# Swapping side chains on a minibinder for a SpoU-type methyltransferase

The surface this binder covers is a largely hydrophobic patch of helices, bordered by loops and charged side chains. It belongs to a SpoU-type tRNA/rRNA methyltransferase domain protein from Candidatus Uhrbacteria. All structures and binding effects described here come from computation, not experiment.

Target sequence: MIVIAHNIRSLHNVGAIFRSCDAFGVERLYLTGFTGTPPRLEIAKTALGSEDRVVWEKPTNVFEAIGAVRRDGYTVVALENGVGARAIGSIGGKVALILGNEVDGIESSVLSSCDETVEIPMPGQKRSLNVSVATGIALFVLSQKTP

Starting binder, 94 residues: DKKKFKKKIQKLIKVLKEMKEKLGGDDEKSDFFSDLIKKFSKAGKSFSDEPDEEEREEKFMKFFIEFIAEHDDEETSDIAVDLIIAVREVFRDN

Co-folded model of the target and the binder:
């Protein structure tokens, strides 16, 4: 699994994303757009050393990251609620998961570059999850599908 | 195997109690774990009675996601990731 954290606003969320990447054995974390990078105190506070164990990089732009993972045979999957989204449990294989901004989600130009869009099924009430929590759930579900 | 699943649920409850104890009286986070432990203890019997392993795991995952969704607020979001990781560690055996 690969994760692309695109335009993550909160350094607290970046550190929590590192924690999940470490726990679920994510091969590489791309930090794209204005997402902050280590070293940062606010990242270290929630990453708890995982920022030193997870292989990560900041490419020039998100489309370079998408191109790289696609060349390596990954399916590029957006984690986004909405129209045309499939349930996260319906996909498997070599997945590169794209995460979006806490307020705005993933912009249309990035979504247009993805192979699939998935959502975490939510009971009844229309509510978005914190991006770090959604990442943890998504990686958990995807890890159950991996041989 | 029902016996193996029950053992994993008991191990998870023990881990949740340890996580709660480490909070040292933070009422918001302590209440989060207390509610989770209560709901898992009640629901764990229902999960264990499901004979199909895939459906049993699906029921567990649905319950887990629903609990996180009900409690995804600013006060508890930072421990929700720790909870997800803890559940993975308990259920990674096999």
């Amino acid at each position: 699994m690969i994760v692309i954290a695109h335009n993550i606003r909160s350094l607290h969320n970046v550190g929590a994303i590192f924690r999940s990447c470490d726990a679920f054995g994510v091969e590489r974390l791309y930090l794209t757009g204005f997402t902050g990078t280590p070293p940062r105190l606010e990242i270290a506070k929630t990453a708890l050393g995982s920022e030193d164990r997870v292989v990560w990089e900041k490419p020039t732009n998100v489309f370079e990251a998408i191109g790289a993972v696609r060349r390596d045979g990954y399916t590029v999957v957006a984690l986004e609620n909405g129209v045309g989204a499939r349930a996260i449990g319906s996909i498997g294989g070599k997945v590169a998961l794209i995460l979006g901004n806490e307020v705005d989600g993933i912009e249309s130009s990035v979504l247009s570059s993805c192979d699939e869009t998935v959502e975490i099924p939510m009971p009844g009430q229309k509510r978005s999850l914190n991006v770090s929590v959604a990442t943890g759930i998504a990686l958990f579900v995807l890890s159950q599908k991996t041989p | 195997d029902k016996k193996k699943f029950k053992k994993k649920i008991q191990k998870l409850i023990k881990v949740l109690k340890e996580m709660k104890e480490k909070l040292g009286g933070d009422d918001e986070k302590s209440d989060f774990f207390s509610d989770l432990i209560k709901k898992f203890s009640k629901a764990g019997k229902s999960f264990s009675d499901e004979p199909d392993e895939e459906e049993r795991e699906e029921k567990f995952m649905k319950f887990f996601i629903e609990f996180i969704a009900e409690h995804d607020d600013e006060e508890t979001s930072d421990i929700a990731v720790d909870l997800i990781i803890a559940v993975r560690e308990v259920f990674r055996d096999n």

The binder meets the target with its third helix (including positions 61 to 69), a loop around Asp72, and its fourth helix (including 77 to 88). Residues cited between 54 and 92 are the binder's; all others are the target's. Each variant is compared with the parent sequence, the best design so far.

## Aspartate 72 to arginine, isoleucine 84 to valine, isoleucine 85 to valine

This variant is computed to be strongly unfavorable, and yields no reliable model of the complex. In the parent, Asp72 hydrogen-bonds to the target's Asn130 backbone, while Ile84 covers Phe24, Gly136 and Phe140. Arginine near the target's Lys126, or thinner hydrophobic packing, could be responsible.

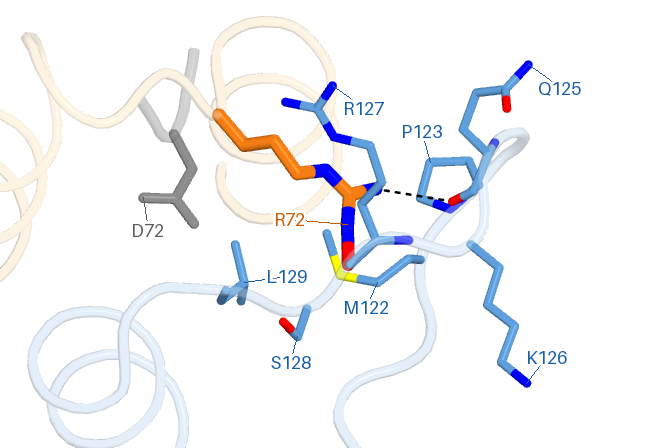
Aspartate 72 to arginine near Lys126 and Leu129, with the old side chain gray, the new one orange and target residues blue. The close-ups each come from a single predicted structure, whose polar contacts are dashed; only those that persist from model to model count as bonds in the text.

## Isoleucine 65 to valine, alanine 69 to aspartate, valine 81 to serine

These swaps are expected to hurt badly, and the binder's placement becomes uncertain. The original residues touch the target's Ile137, Met122 and Val133, respectively, so polar groups at 69 and 81 plausibly suit their greasy surroundings poorly.

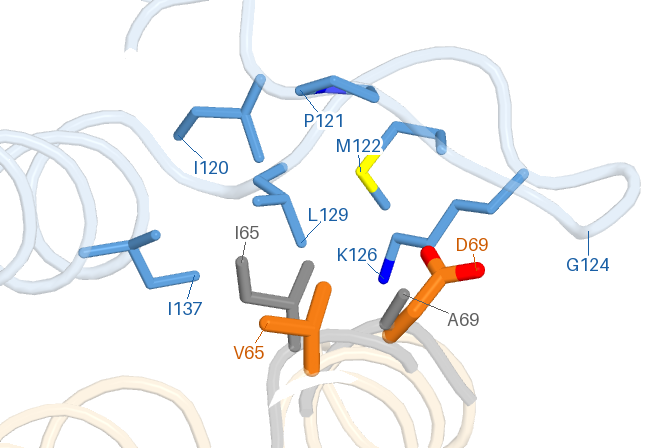
Alanine 69 to aspartate and isoleucine 65 to valine, near Met122, Leu129 and Ile137.

## Glutamate 54 to arginine, aspartate 72 to alanine, valine 81 to isoleucine

The computed effect is neutral, so the parent stays. Ala72 trades the target's Leu129 and Asn130 for Val133 and a backbone hydrogen bond to Lys126. Ile81 only grazes the surface, and position 54 makes no lasting contact.

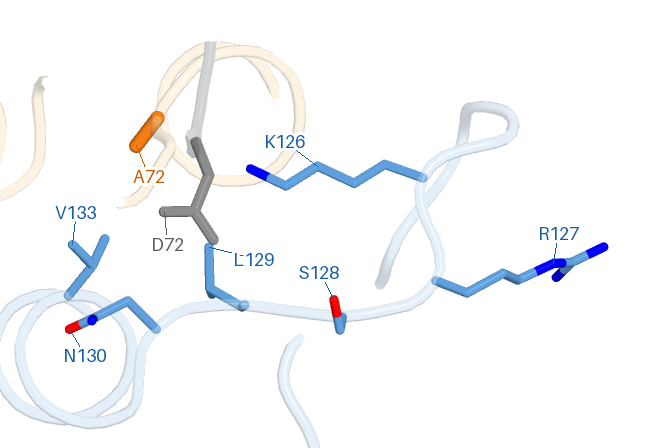
Aspartate 72 to alanine, near Lys126, Asn130 and Val133.

## Glutamate 66 to tryptophan, alanine 80 to lysine, isoleucine 85 to valine

Little change is expected. Trp66 and Lys80 keep their predecessors' target partners, Pro123 and Val133, so the extra bulk reaches nothing new. The shorter Val85 holds Ala23 but loses Arg19.

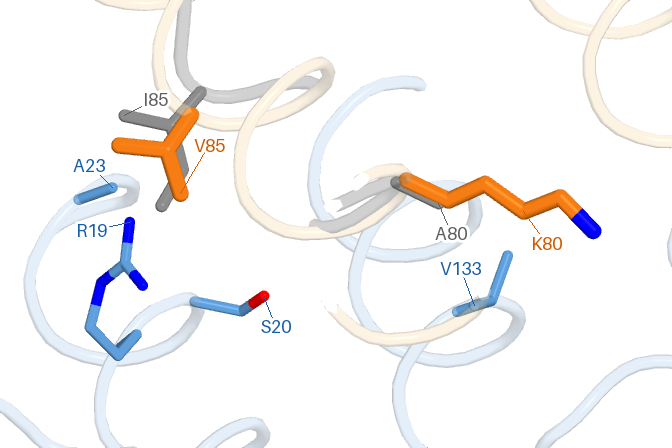
Isoleucine 85 to valine and alanine 80 to lysine, near Arg19, Ala23 and Val133.

## Aspartate 72 to methionine, aspartate 73 to glycine, isoleucine 84 to phenylalanine

Together these are computed to be neutral. Phe84 adds the target's Ile137, Met72 shifts to Lys126 and Val133, and Gly73 brushes the surface. Binder residues 77 and 80 lose their packing, perhaps offsetting any gain.

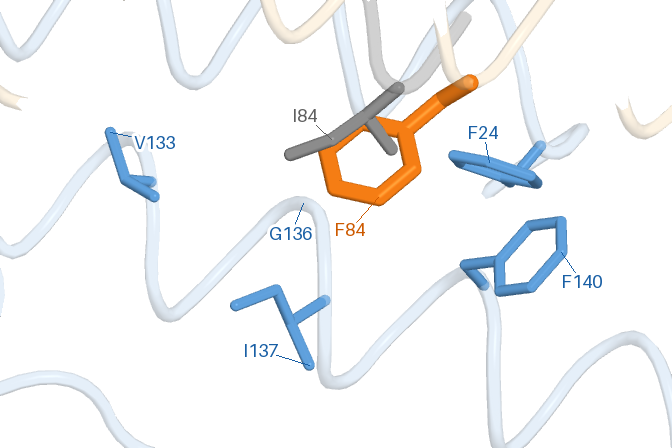
Isoleucine 84 to phenylalanine, beside Phe24, Ile137 and Phe140.

## Valine 81 to isoleucine, isoleucine 84 to leucine, arginine 88 to tyrosine

This combination is expected neither to help nor to hurt. Tyr88 gives up arginine's hydrogen bond to the target's Ala23 backbone and spreads across Phe24, Phe140 and Ser143. Leu84 exchanges Phe24 for Ile137, while Ile81 leaves Ser132 and Val133 for Arg19.

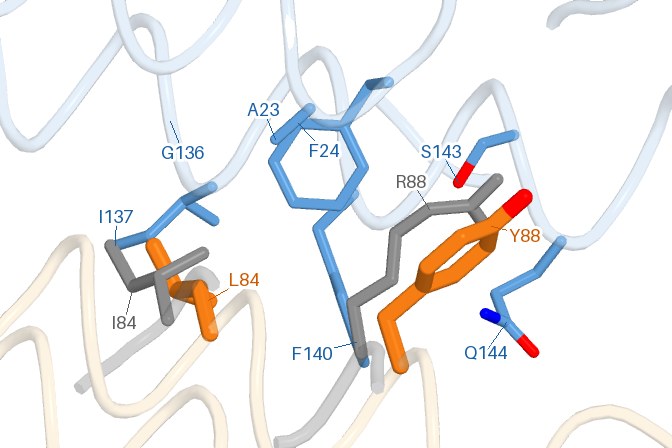
Isoleucine 84 to leucine and arginine 88 to tyrosine, beside Phe24, Ile137 and Phe140.

## Aspartate 78 to methionine, isoleucine 84 to phenylalanine, arginine 88 to tyrosine

The result is computed to be very unfavorable. Met78 gains the target's Ala16 and Thr46, and Tyr88 again covers both phenylalanines, but Phe84 now touches only Ile137. Each ring was tolerated in an earlier variant; together, one helical turn apart, they may crowd each other.

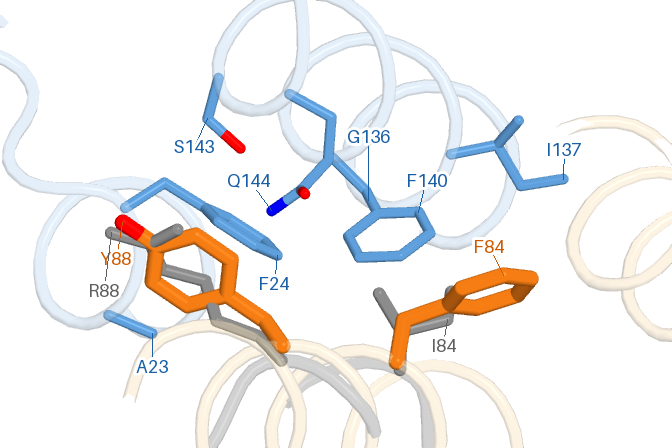
Arginine 88 to tyrosine and isoleucine 84 to phenylalanine, near Phe24, Ile137 and Phe140.

## Aspartate 78 to glutamine, valine 81 to glutamine, aspartate 82 to methionine

Expected to hurt severely, this variant has no dependable bound structure. Methionine cannot reproduce Asp82's salt bridge with the target's Arg19, and glutamine puts a polar group where Val81 meets Val133. Either could matter.

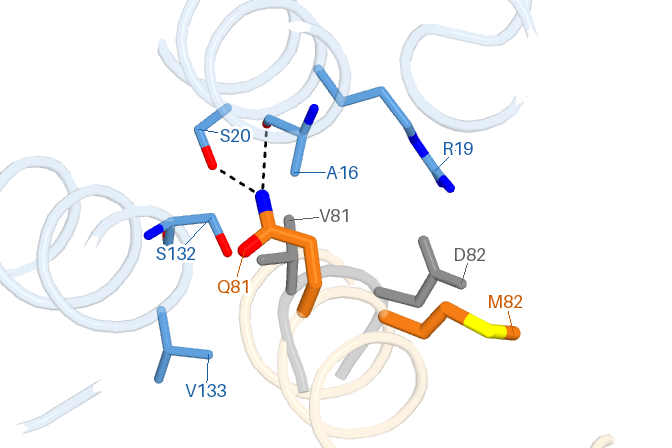
Valine 81 to glutamine and aspartate 82 to methionine, near Arg19, Ser132 and Val133.

## Methionine 61 to asparagine, alanine 69 to valine, arginine 88 to tyrosine

These swaps are computed to be favorable, and the variant becomes the parent sequence. Asn61 keeps the target's Phe140 and adds a hydrogen bond to Gln144. Val69 reaches Leu129 as well as Met122, and Tyr88 lies against Phe24 and Phe140. Broader hydrophobic coverage may explain the gain, though no swap earns credit alone.

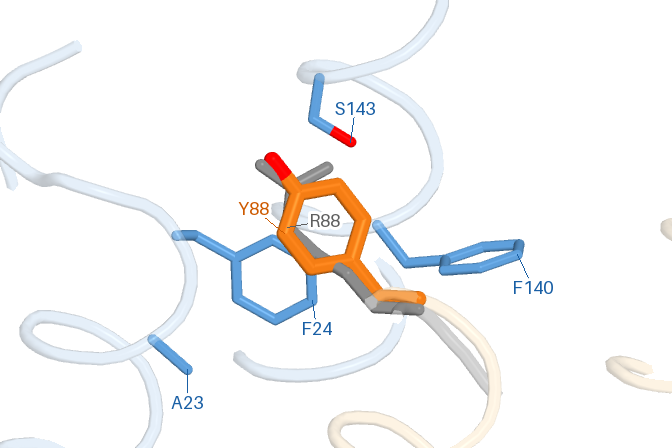
Arginine 88 to tyrosine, beside Phe24 and Phe140.

## Serine 77 to asparagine, isoleucine 84 to leucine, arginine 92 to lysine

This trio is expected to help, and all three carry forward. Asn77 extends from the target's Asn130 to Val133. Leu84 moves from Phe24 toward Ile137, while the binder's Ile85 picks up Phe24. Position 92 stays clear of the target. Better packing may outweigh the hydrogen bonds lost at 61 and 72.

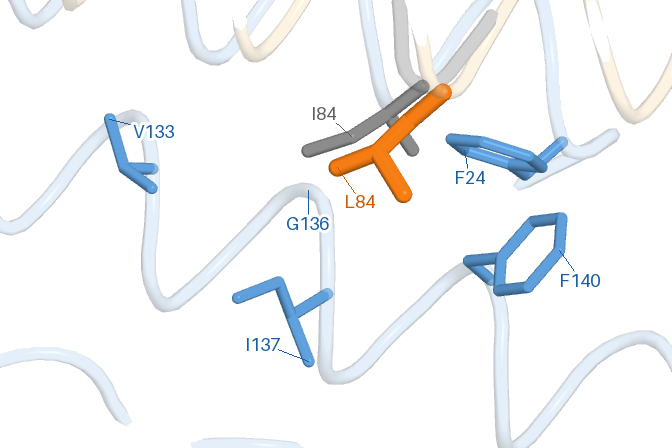
Isoleucine 84 to leucine, among Phe24, Gly136, Ile137 and Phe140.

## Glutamate 57 to asparagine, aspartate 72 to valine, leucine 84 to tryptophan

Here the computed effect is unfavorable. In the current parent, Asp72 forms a salt bridge with the target's Lys126; Val72 has no lasting partner, and Asn57 merely skims Gln144. Trp84 keeps leucine's contacts, but its bulk may explain why Asn61 loses Phe140 and Ile85 loses Phe24.

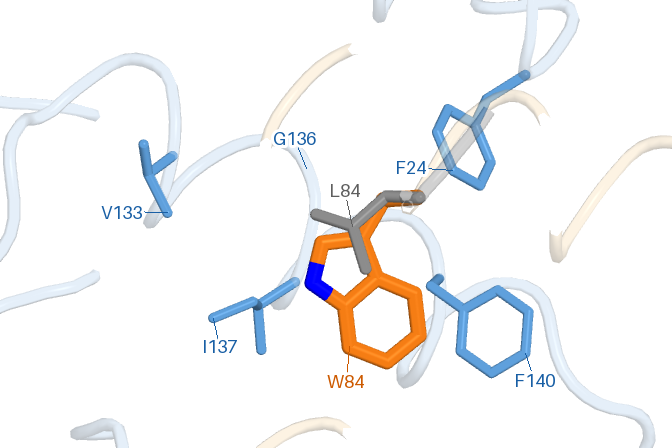
Leucine 84 to tryptophan, beside Gly136, Ile137 and Phe140.

## Alanine 80 to leucine, aspartate 82 to glutamate, tyrosine 88 to phenylalanine

No clear change is expected, and the parent stands. Glu82 preserves the salt bridge to the target's Arg19, while Leu80 loosens contact with Val133. Phe88 keeps all of tyrosine's partners, suggesting that the ring matters more than the hydroxyl.

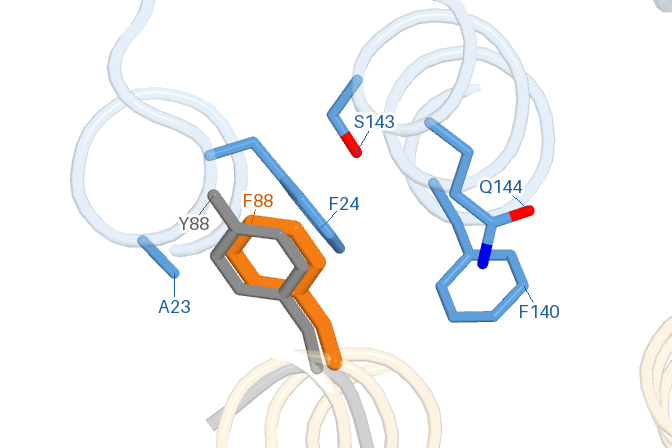
Tyrosine 88 to phenylalanine, beside Phe24, Phe140 and Ser143.

## Asparagine 61 to threonine, glutamate 70 to glutamine, aspartate 78 to asparagine

These swaps are expected to hurt. Thr61 only grazes the target's Phe140, where asparagine packed. Gln70 and Asn78 make slight contacts and remove two negative charges. The contacts do not single out a cause.

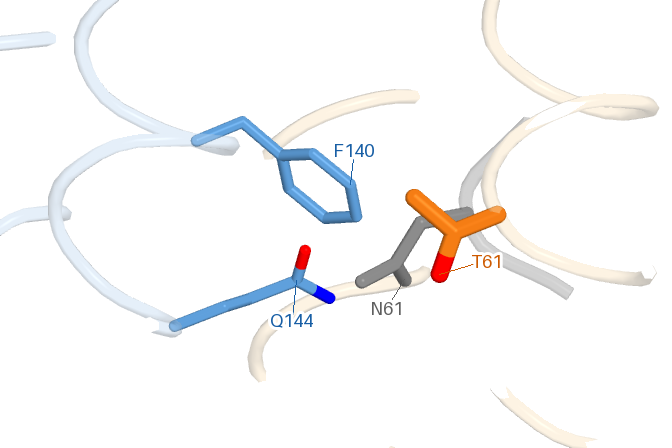
Asparagine 61 to threonine, near Phe140 and Gln144.

## Isoleucine 65 to valine, aspartate 72 to glutamate, valine 81 to isoleucine

The variant is computed to be about level with its parent. Val65 retains the target's Ile137, and Ile81 meets Ser132. Glu72 keeps the Lys126 salt bridge and adds Val133 and a hydrogen bond to the Asn130 backbone, but binder residues 77, 80 and 85 each lose packing.

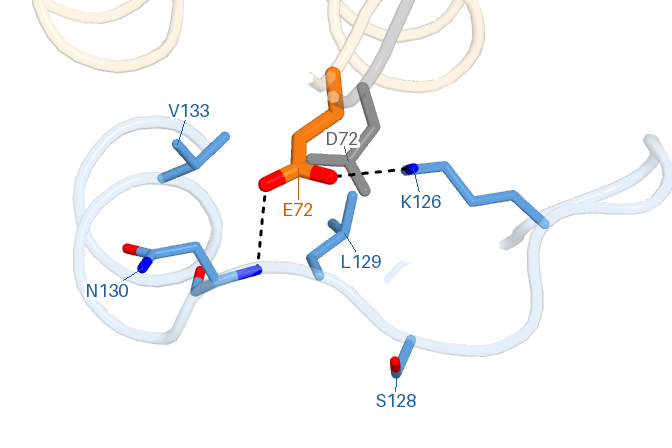
Aspartate 72 to glutamate, near Lys126, Asn130 and Val133.

## Asparagine 77 to arginine, alanine 80 to serine, leucine 84 to alanine

A strongly unfavorable effect is computed. Positions 77 and 80 keep their partners, but Ala84 reaches only the target's Gly136, losing Ile137 and Phe140. Ile85 and Tyr88 also lose packing, which suggests a hollow at the center of the interface.

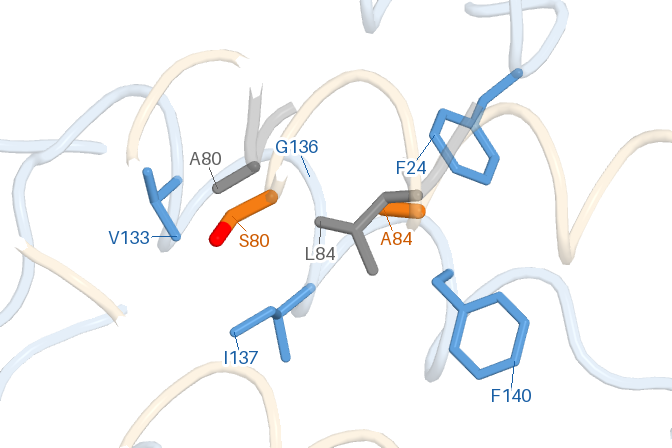
Leucine 84 to alanine and alanine 80 to serine, near Val133, Gly136 and Phe140.

## Glutamate 57 to valine, aspartate 72 to alanine, aspartate 82 to glutamate

This set is expected to help and gives the new parent sequence. Ala72 replaces the salt bridge to the target's Lys126 with a backbone hydrogen bond and touches Val133. Glu82 still pairs with Arg19, and Val57 brushes Gln144. Ala72 and Glu82 each appeared in neutral variants, so the gain's source is unclear.

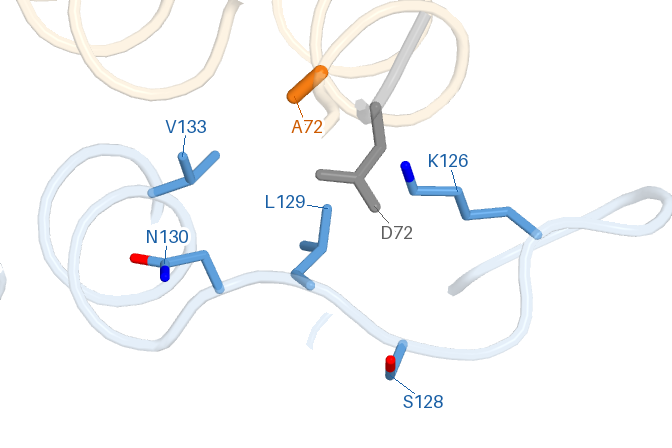
Aspartate 72 to alanine, beside Lys126, Leu129 and Val133.

## Glutamate 54 to arginine, leucine 84 to phenylalanine, tyrosine 88 to phenylalanine

These swaps are expected to hurt greatly. Arg54 reaches the target's Pro147, but Phe84 loses Gly136, Phe88 loses Phe140, and the binder's Ile68 and Ala72 lose their contacts. Crowding between neighboring rings is again a plausible reason.

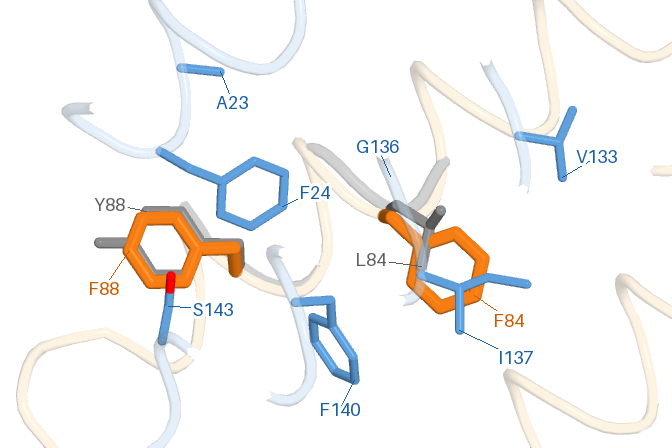
Leucine 84 to phenylalanine and tyrosine 88 to phenylalanine, near Phe24, Gly136 and Phe140.

## The final design and what the target wants

The best design carries Val57, Asn61, Val69, Ala72, Asn77, Glu82, Leu84, Tyr88 and Lys92. It is computed to be far more favorable than the start, with a confidently modelled interface.

Final binder: DKKKFKKKIQKLIKVLKEMKEKLGGDDEKSDFFSDLIKKFSKAGKSFSDEPDEEERVEKFNKFFIEFIVEHADEETNDIAVELLIAVYEVFKDN

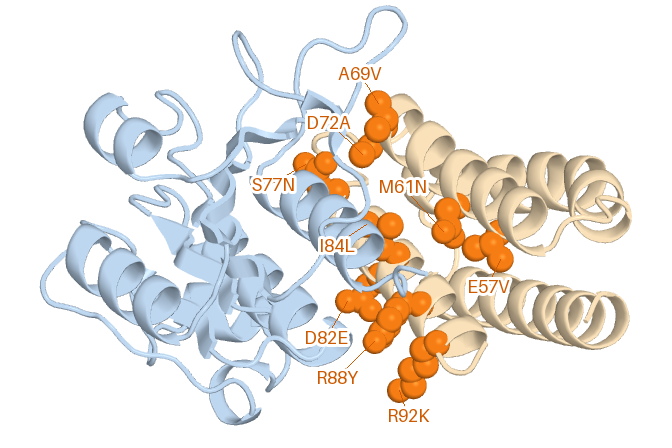
The final complex, with the target pale blue, the binder pale orange and side chains that differ from the start as orange spheres.

The predictions favor a close hydrophobic fit over the target's Phe24, Val133, Gly136, Ile137 and Phe140. Binder position 84 is central and suits a medium aliphatic side chain such as leucine, with an aromatic ring at 88. Aliphatic residues at 65, 68, 81, 85 and 87 complete the patch, and valine at 69 covers the target's Met122.

At the rim, they favor an acid at 82 for the target's Arg19, and asparagines at 61 and 77 near Gln144 and Asn130. Loop position 72 accepts alanine, methionine or an acid, whereas arginine and valine appear only in poorer variants.

The predictions argue against shrinking 84, pairing rings at 84 and 88, and placing polar groups at 69 or 81. Because swaps always came in groups, each preference remains an inference.